# Mutating a minibinder against a WYL domain-containing protein

The target is a WYL domain-containing protein from a marine sediment metagenome.

Target sequence: MKLYNIASSLILEVASRNDIMDGMHQRRIMELYYDDDEDPGGKGRRWIQMYCYGISKAGNDVVRVYQVGGDTKTIQPGWKLFRVDRMNNLRKLSGTFDESKPLFNPNGDKDMINIHYITQFDN

Starting binder sequence: MLDVEFINADESDKKLMREILEDFVENPKSFKATEKKGNILFVVYLGKYTFTLYKKGDRYLVIKEPEKQ

Modelled complex:
Amino acid sequence: MKLYNIASSLILEVASRNDIMDGMHQRRIMELYYDDDEDPGGKGRRWIQMYCYGISKAGNDVVRVYQVGGDTKTIQPGWKLFRVDRMNNLRKLSGTFDESKPLFNPNGDKDMINIHYITQFDN
Amino acid sequence: MLDVEFINADESDKKLMREILEDFVENPKSFKATEKKGNILFVVYLGKYTFTLYKKGDRYLVIKEPEKQ
């Protein structure tokens, strides 16, 4: 095994606004590593759909997501609220979603005080 | 490319599931076992379907099924 491949796989890069907006505009299924400091058993790779991007009541940049697979100690599939500063190596997969999940709120999010973007669906 | 058999999957399903499976195989330590049922690796829930991924020796199997309920 070549050492440079191992070192390359350890680099974590926090999601940027552009990474999030690009994935949301395209309604892409996304992969990321979520760094859950409050529940170490919840740290890991996640496959998600992003629905609402904004600022939480605590002042953090956050994304309302629907997790479709990967690591979690809570429900799956299901709704989760991710802090952007804990979203690492966010990347687009080849799949998209064209219909919202039940309980999606197209007008906002009860846990956000400011909305940057809400995923748009064709009617 | 991984040796994968697909059941009921269309071409876009296959592309997506290969991407996910390849990443799992390259970085298996980042995944936790979410269900221990013989040789099941993990499950992905997309649309009205469930994709169950299995390891069978040196090969992989992906089965697409309608969601229960």

The complexes described here are computed models, so both structures and binding outcomes are predictions rather than measurements.

## E19F+D23N

Variant E19F+D23N is predicted to be a far poorer binder than the starting design, our first baseline. In the binder's first helix, E19 hydrogen-bonds to the side chain and backbone of target S94, while D23 forms a salt bridge with target R45. Both carboxylates disappear together and the variant cannot be placed reliably, so neither mutation can be singled out.

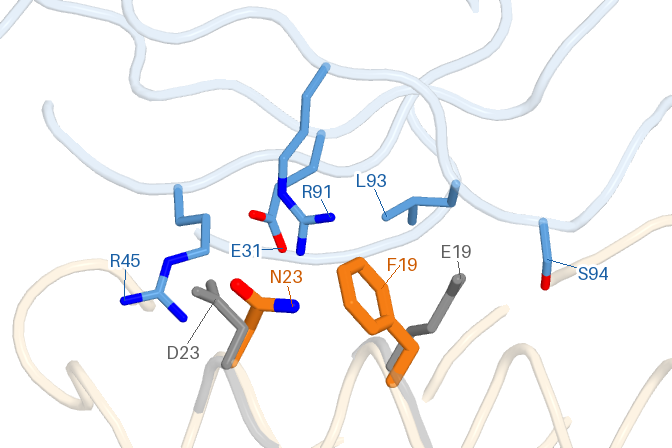
E19F+D23N overlaid on the baseline pose, with old side chains gray, new ones orange, and target E31, R45, R91, L93 and S94 blue. In every panel, a dashed line is a polar contact in that particular model; the text goes by what most predictions agree on, which may be fewer bonds.

## E19Y

E19Y is expected to weaken binding severely. Even with binder D23 intact, no convincing complex emerges. Tyrosine can hydrogen-bond, but its bulky ring probably cannot present the hydroxyl where glutamate meets target S94.

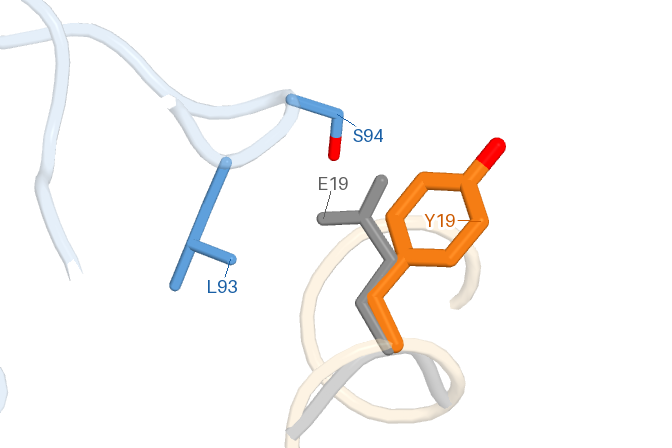
E19Y superimposed on the baseline pose beside target L93 and S94.

## E19A

Basically, E19A pushes predicted binding far downward. Again the binder has no dependable placement. Alanine is too small to crowd anything, which suggests that losing the hydrogen bonds to target S94 is the common problem.

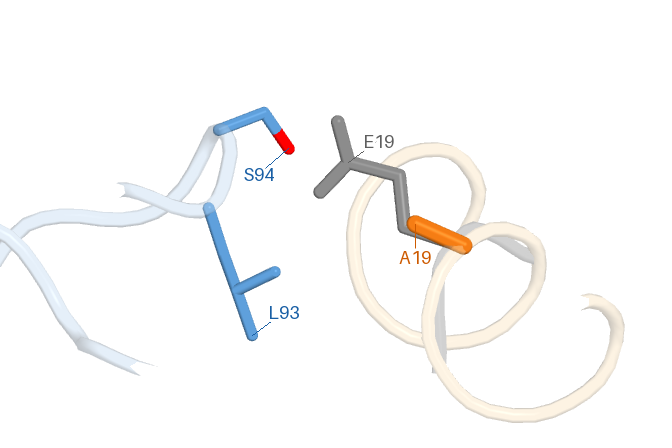
E19A laid onto the baseline pose near target L93 and S94.

## A33N

Modelled binding improves after A33N, and this design becomes the baseline. The binder's loop alanine has no stable contact with the target, whereas asparagine rests against target D71 and forms a backbone hydrogen bond with it.

Nearby, binder S30 gains backbone pairing with target R45 and contact with target Y33, while binder D23 and N27 lose their backbone hydrogen bonds to that arginine. The benefit plausibly comes from a better-seated loop.

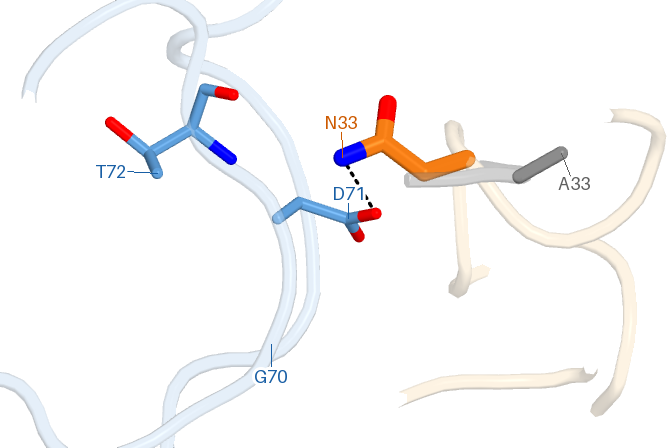
A33N with target G70, D71 and T72.

## N27R

The N27R mutation leaves predicted affinity about the same and is not kept. Either side chain at this binder loop position lies against target S9. Arginine also brings a positive charge close to target R45, with no evident net cost.

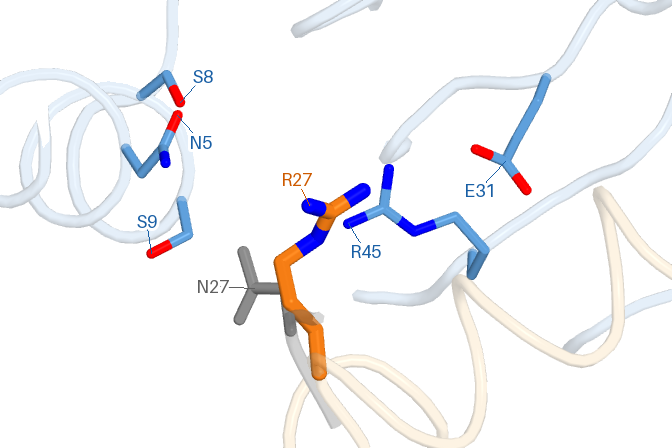
N27R among target N5, S8, S9, E31 and R45.

## P28E+V44T

Assessed for binding, P28E+V44T is predicted to hold the target far less strongly than the baseline. Binder P28 has no lasting target contact but may shape its loop, and V44, on the second strand, packs against target W47. Loosening the loop or making that contact polar could each hurt, but there is no trustworthy model of the complex to consult.

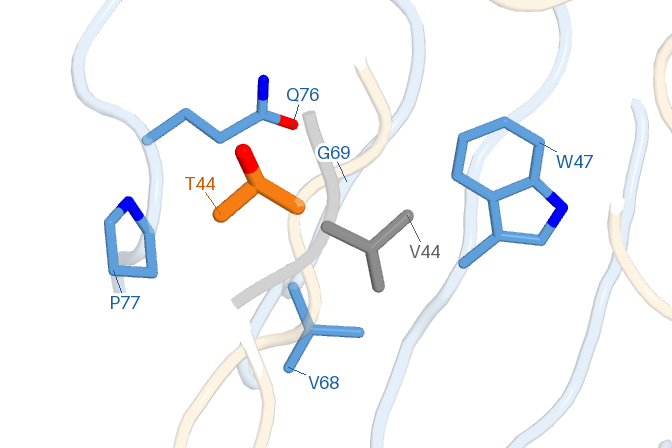
V44T overlaid on the baseline pose with target W47, V68, G69, Q76 and P77.

## S30T+F31M

Variant S30T+F31M behaves as an improved binder in the predictions, and both mutations join the baseline. Binder T30 keeps serine's hydrogen bonds to target R45 and its contact with target Y33. Binder M31 still covers target R45 and W47 and now reaches G70 as well.

Binder D23 and N27 also recover their backbone hydrogen bonds to target R45. Flexible methionine may follow this surface better than a ring, though threonine could equally be responsible.

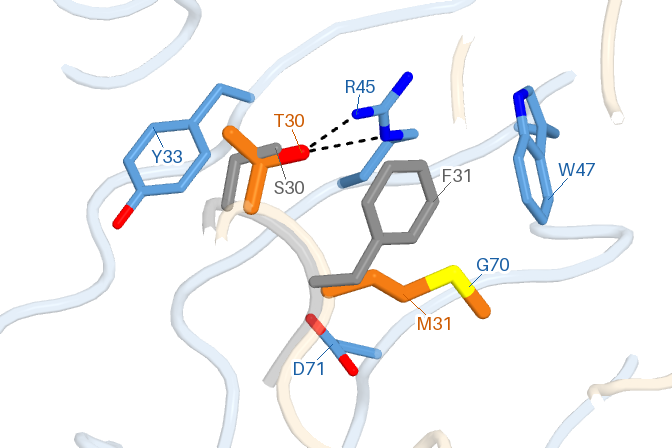
S30T+F31M with target Y33, R45, W47, G70 and D71.

## E19I

E19I is expected to weaken binding drastically. In this baseline, binder E19 forms a salt bridge with target R91 besides bonding to target S94. Isoleucine can do neither, and the binder finds no well-defined position. Aromatic, small and branched replacements all fare badly, pointing to a need for glutamate's polar end.

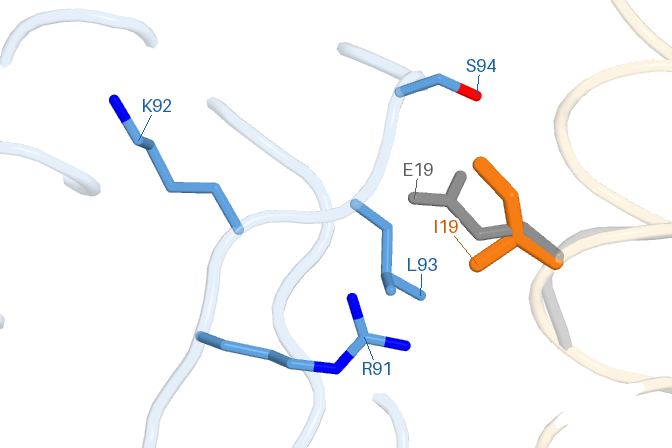
E19I superimposed on the baseline pose beside target R91, K92, L93 and S94.

## F24L

F24L drives computed binding sharply downward. Binder F24, in the first helix, only grazes target R45. Leucine contacts target W47 instead, and the binder shifts: its D23 and N27 lose their backbone hydrogen bonds to target R45, and N27 trades target S9 for D71. The phenyl ring may therefore hold helix and loop in position despite its minimal direct contact.

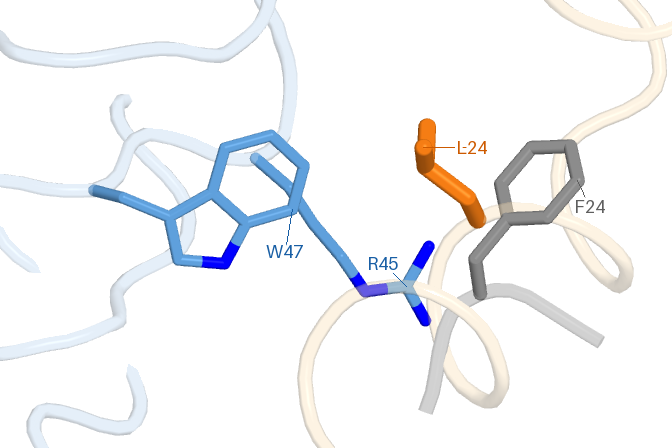
F24L next to target R45 and W47.

## L16Y+F42L

Predicted binding deteriorates greatly after L16Y+F42L. In the baseline, the binder's helix sets L16 against target L93 and G95, and its second strand sets F42 against target W47. The variant's placement is too uncertain to read contacts from. Tyrosine may crowd the first site, or leucine may underfill the second.

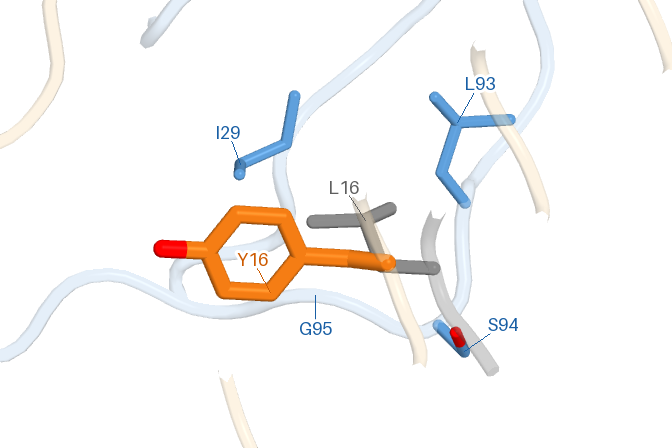
L16Y with target I29, L93, S94 and G95.

## N27R+T30L

The N27R+T30L pair boosts predicted affinity and is carried forward. At binder position 27, a hydrogen bond to target S9 gives way to packing against target L10. Binder L30 loses threonine's side-chain hydrogen bond to target R45 but retains the backbone pairing and the contact with target Y33. Meanwhile, binder D23 switches its salt bridge from target R91 to R45.

A hydroxyl at position 30 thus looks dispensable. N27R alone is neutral in an earlier baseline, so the gain may come from leucine or from the combination.

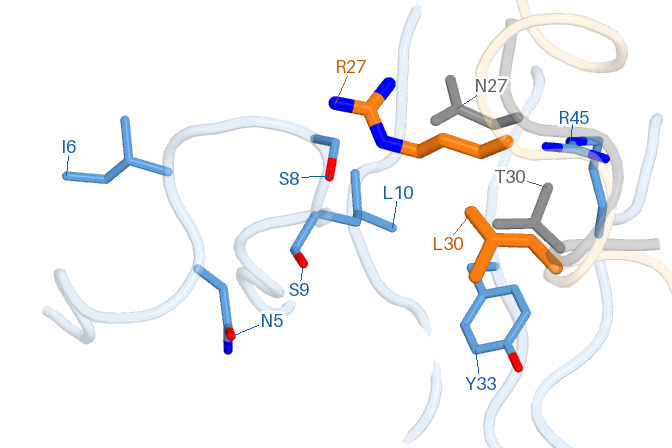
N27R+T30L with target residues including S8, S9, L10, Y33 and R45.

## I20F

The I20F variant is computed to bind far less strongly than the baseline. Phenylalanine touches target W47 and L93 just as isoleucine does, but further along the binder's helix, K15 loses target S94 and L16 loses target L93. The larger, rigid ring probably levers that stretch away from the surface.

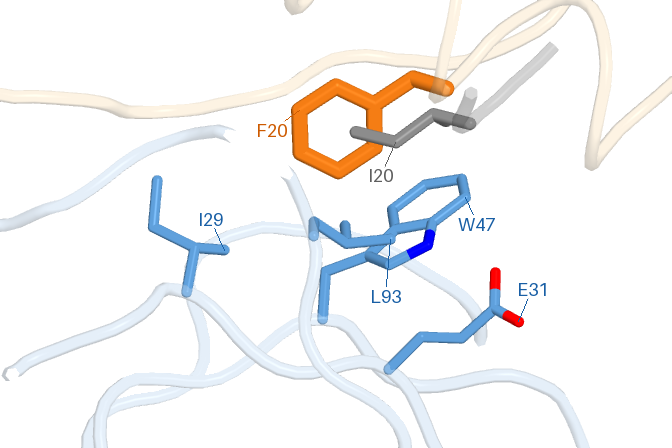
I20F beside target I29, E31, W47 and L93.

## D23N+F42A

Variant D23N+F42A is modelled as a compromised binder. Binder N23 gives up the salt bridge to target R45 and hydrogen-bonds to target E31 and R91. Binder A42 still touches target W47, but binder M31 loses target W47 and G70, and binder L30 loses its backbone pairing with target R45. Removing the ring may undermine the loop, although the two mutations' effects are not separated here.

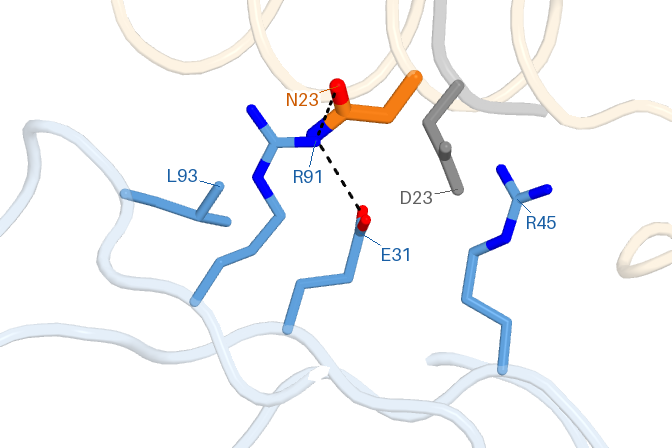
D23N with target E31, R45, R91 and L93.

## I20M+K32P

I20M+K32P is expected to leave binding much as it is, so the baseline stays. Binder M20 preserves the packing against target W47 and L93, perhaps because it can bend where phenylalanine cannot. In the binder's loop, proline replaces lysine's backbone hydrogen bond to target D71 with simple packing.

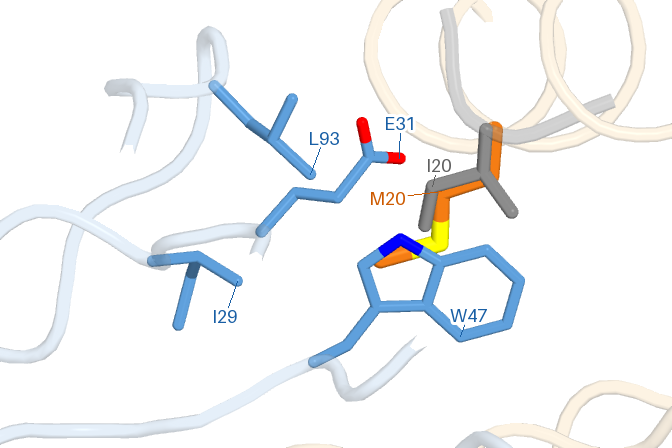
I20M near target I29, E31, W47 and L93.

## D23S

Basically, D23S pushes predicted binding upward, and it enters the baseline. Aspartate forms a salt bridge with target R45 but sits close to the negative charge of target E31. Serine hydrogen-bonds to that glutamate instead and keeps the backbone bond to the arginine.

Elsewhere, binder L30 gains packing against target R45, binder G47 bonds to target K101, and binder V44 moves from target W47 to V68. Relief of repulsion probably outweighs the lost salt bridge. Asparagine also removes the charge, but its partner mutations may mask any benefit.

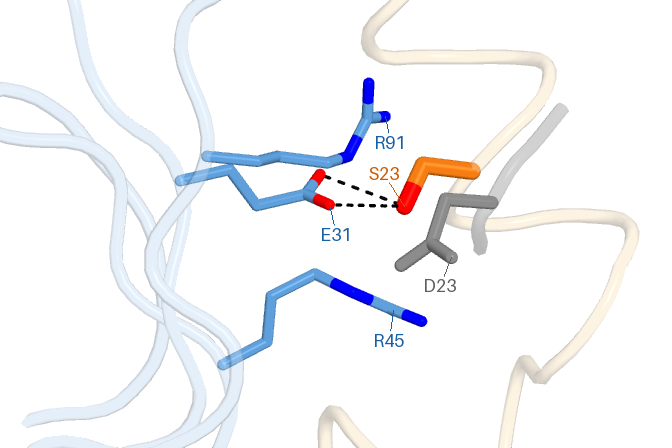
D23S with target E31, R45 and R91.

## K15A+F42P

Computed binding deteriorates after K15A+F42P, and neither mutation is kept. Binder A15 only brushes target S94, where lysine packs against it. Binder P42 still meets target W47, but binder R27 loses target L10 and binder L30 loses its hold on target R45. Proline suits strands poorly, and the loop disruption echoes the design containing F42A, though K15A may contribute too.

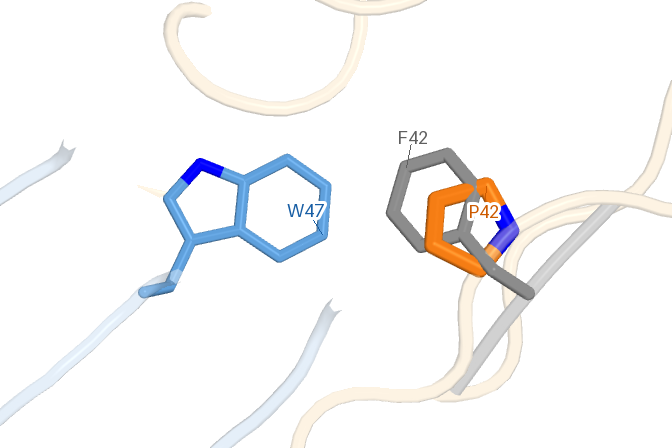
F42P against target W47.

## D23S+N27R+S30L+F31M+A33N

The best design overall carries these mutations relative to the start, and is predicted to bind far better, with a confidently modelled interface.

Final binder sequence: MLDVEFINADESDKKLMREILESFVERPKLMKNTEKKGNILFVVYLGKYTFTLYKKGDRYLVIKEPEKQ

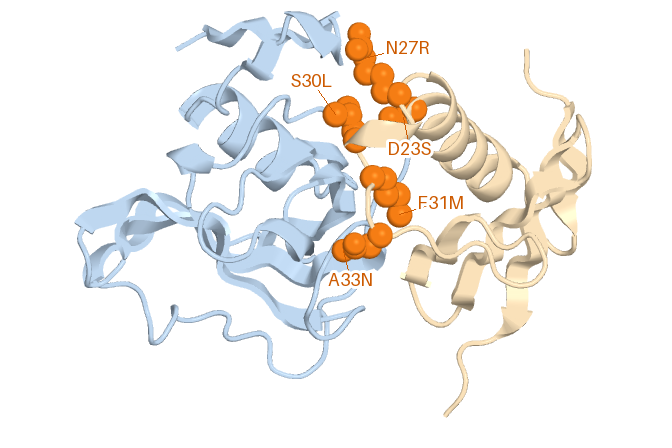
The whole final complex, with the target pale blue, the binder pale orange and side chains that differ from the start as orange spheres.

On the binder's helix, the predictions favor glutamate at 19 to hydrogen-bond with target S94, and aliphatic side chains at 16 and 20 against target L93, with position 20 also reaching target W47. Position 23 does best with a small, neutral hydrogen-bond donor facing target E31.

In the binder's loop, they favor backbone hydrogen bonds to target R45 and D71, with asparagine at 33. Binder R27 and L30 cover target L10, and binder M31 covers target W47 and G70, though these residues arrive in paired mutations. On the second strand, binder F42 meets target W47, while binder V44, Y45 and L46 engage target V68 through packing and backbone pairing.

The predictions argue against replacing binder E19, putting a rigid ring at 20 or shrinking F24. Less certainly, because the evidence comes from pairs, they also discourage removing the ring at 42 or combining P28E with V44T.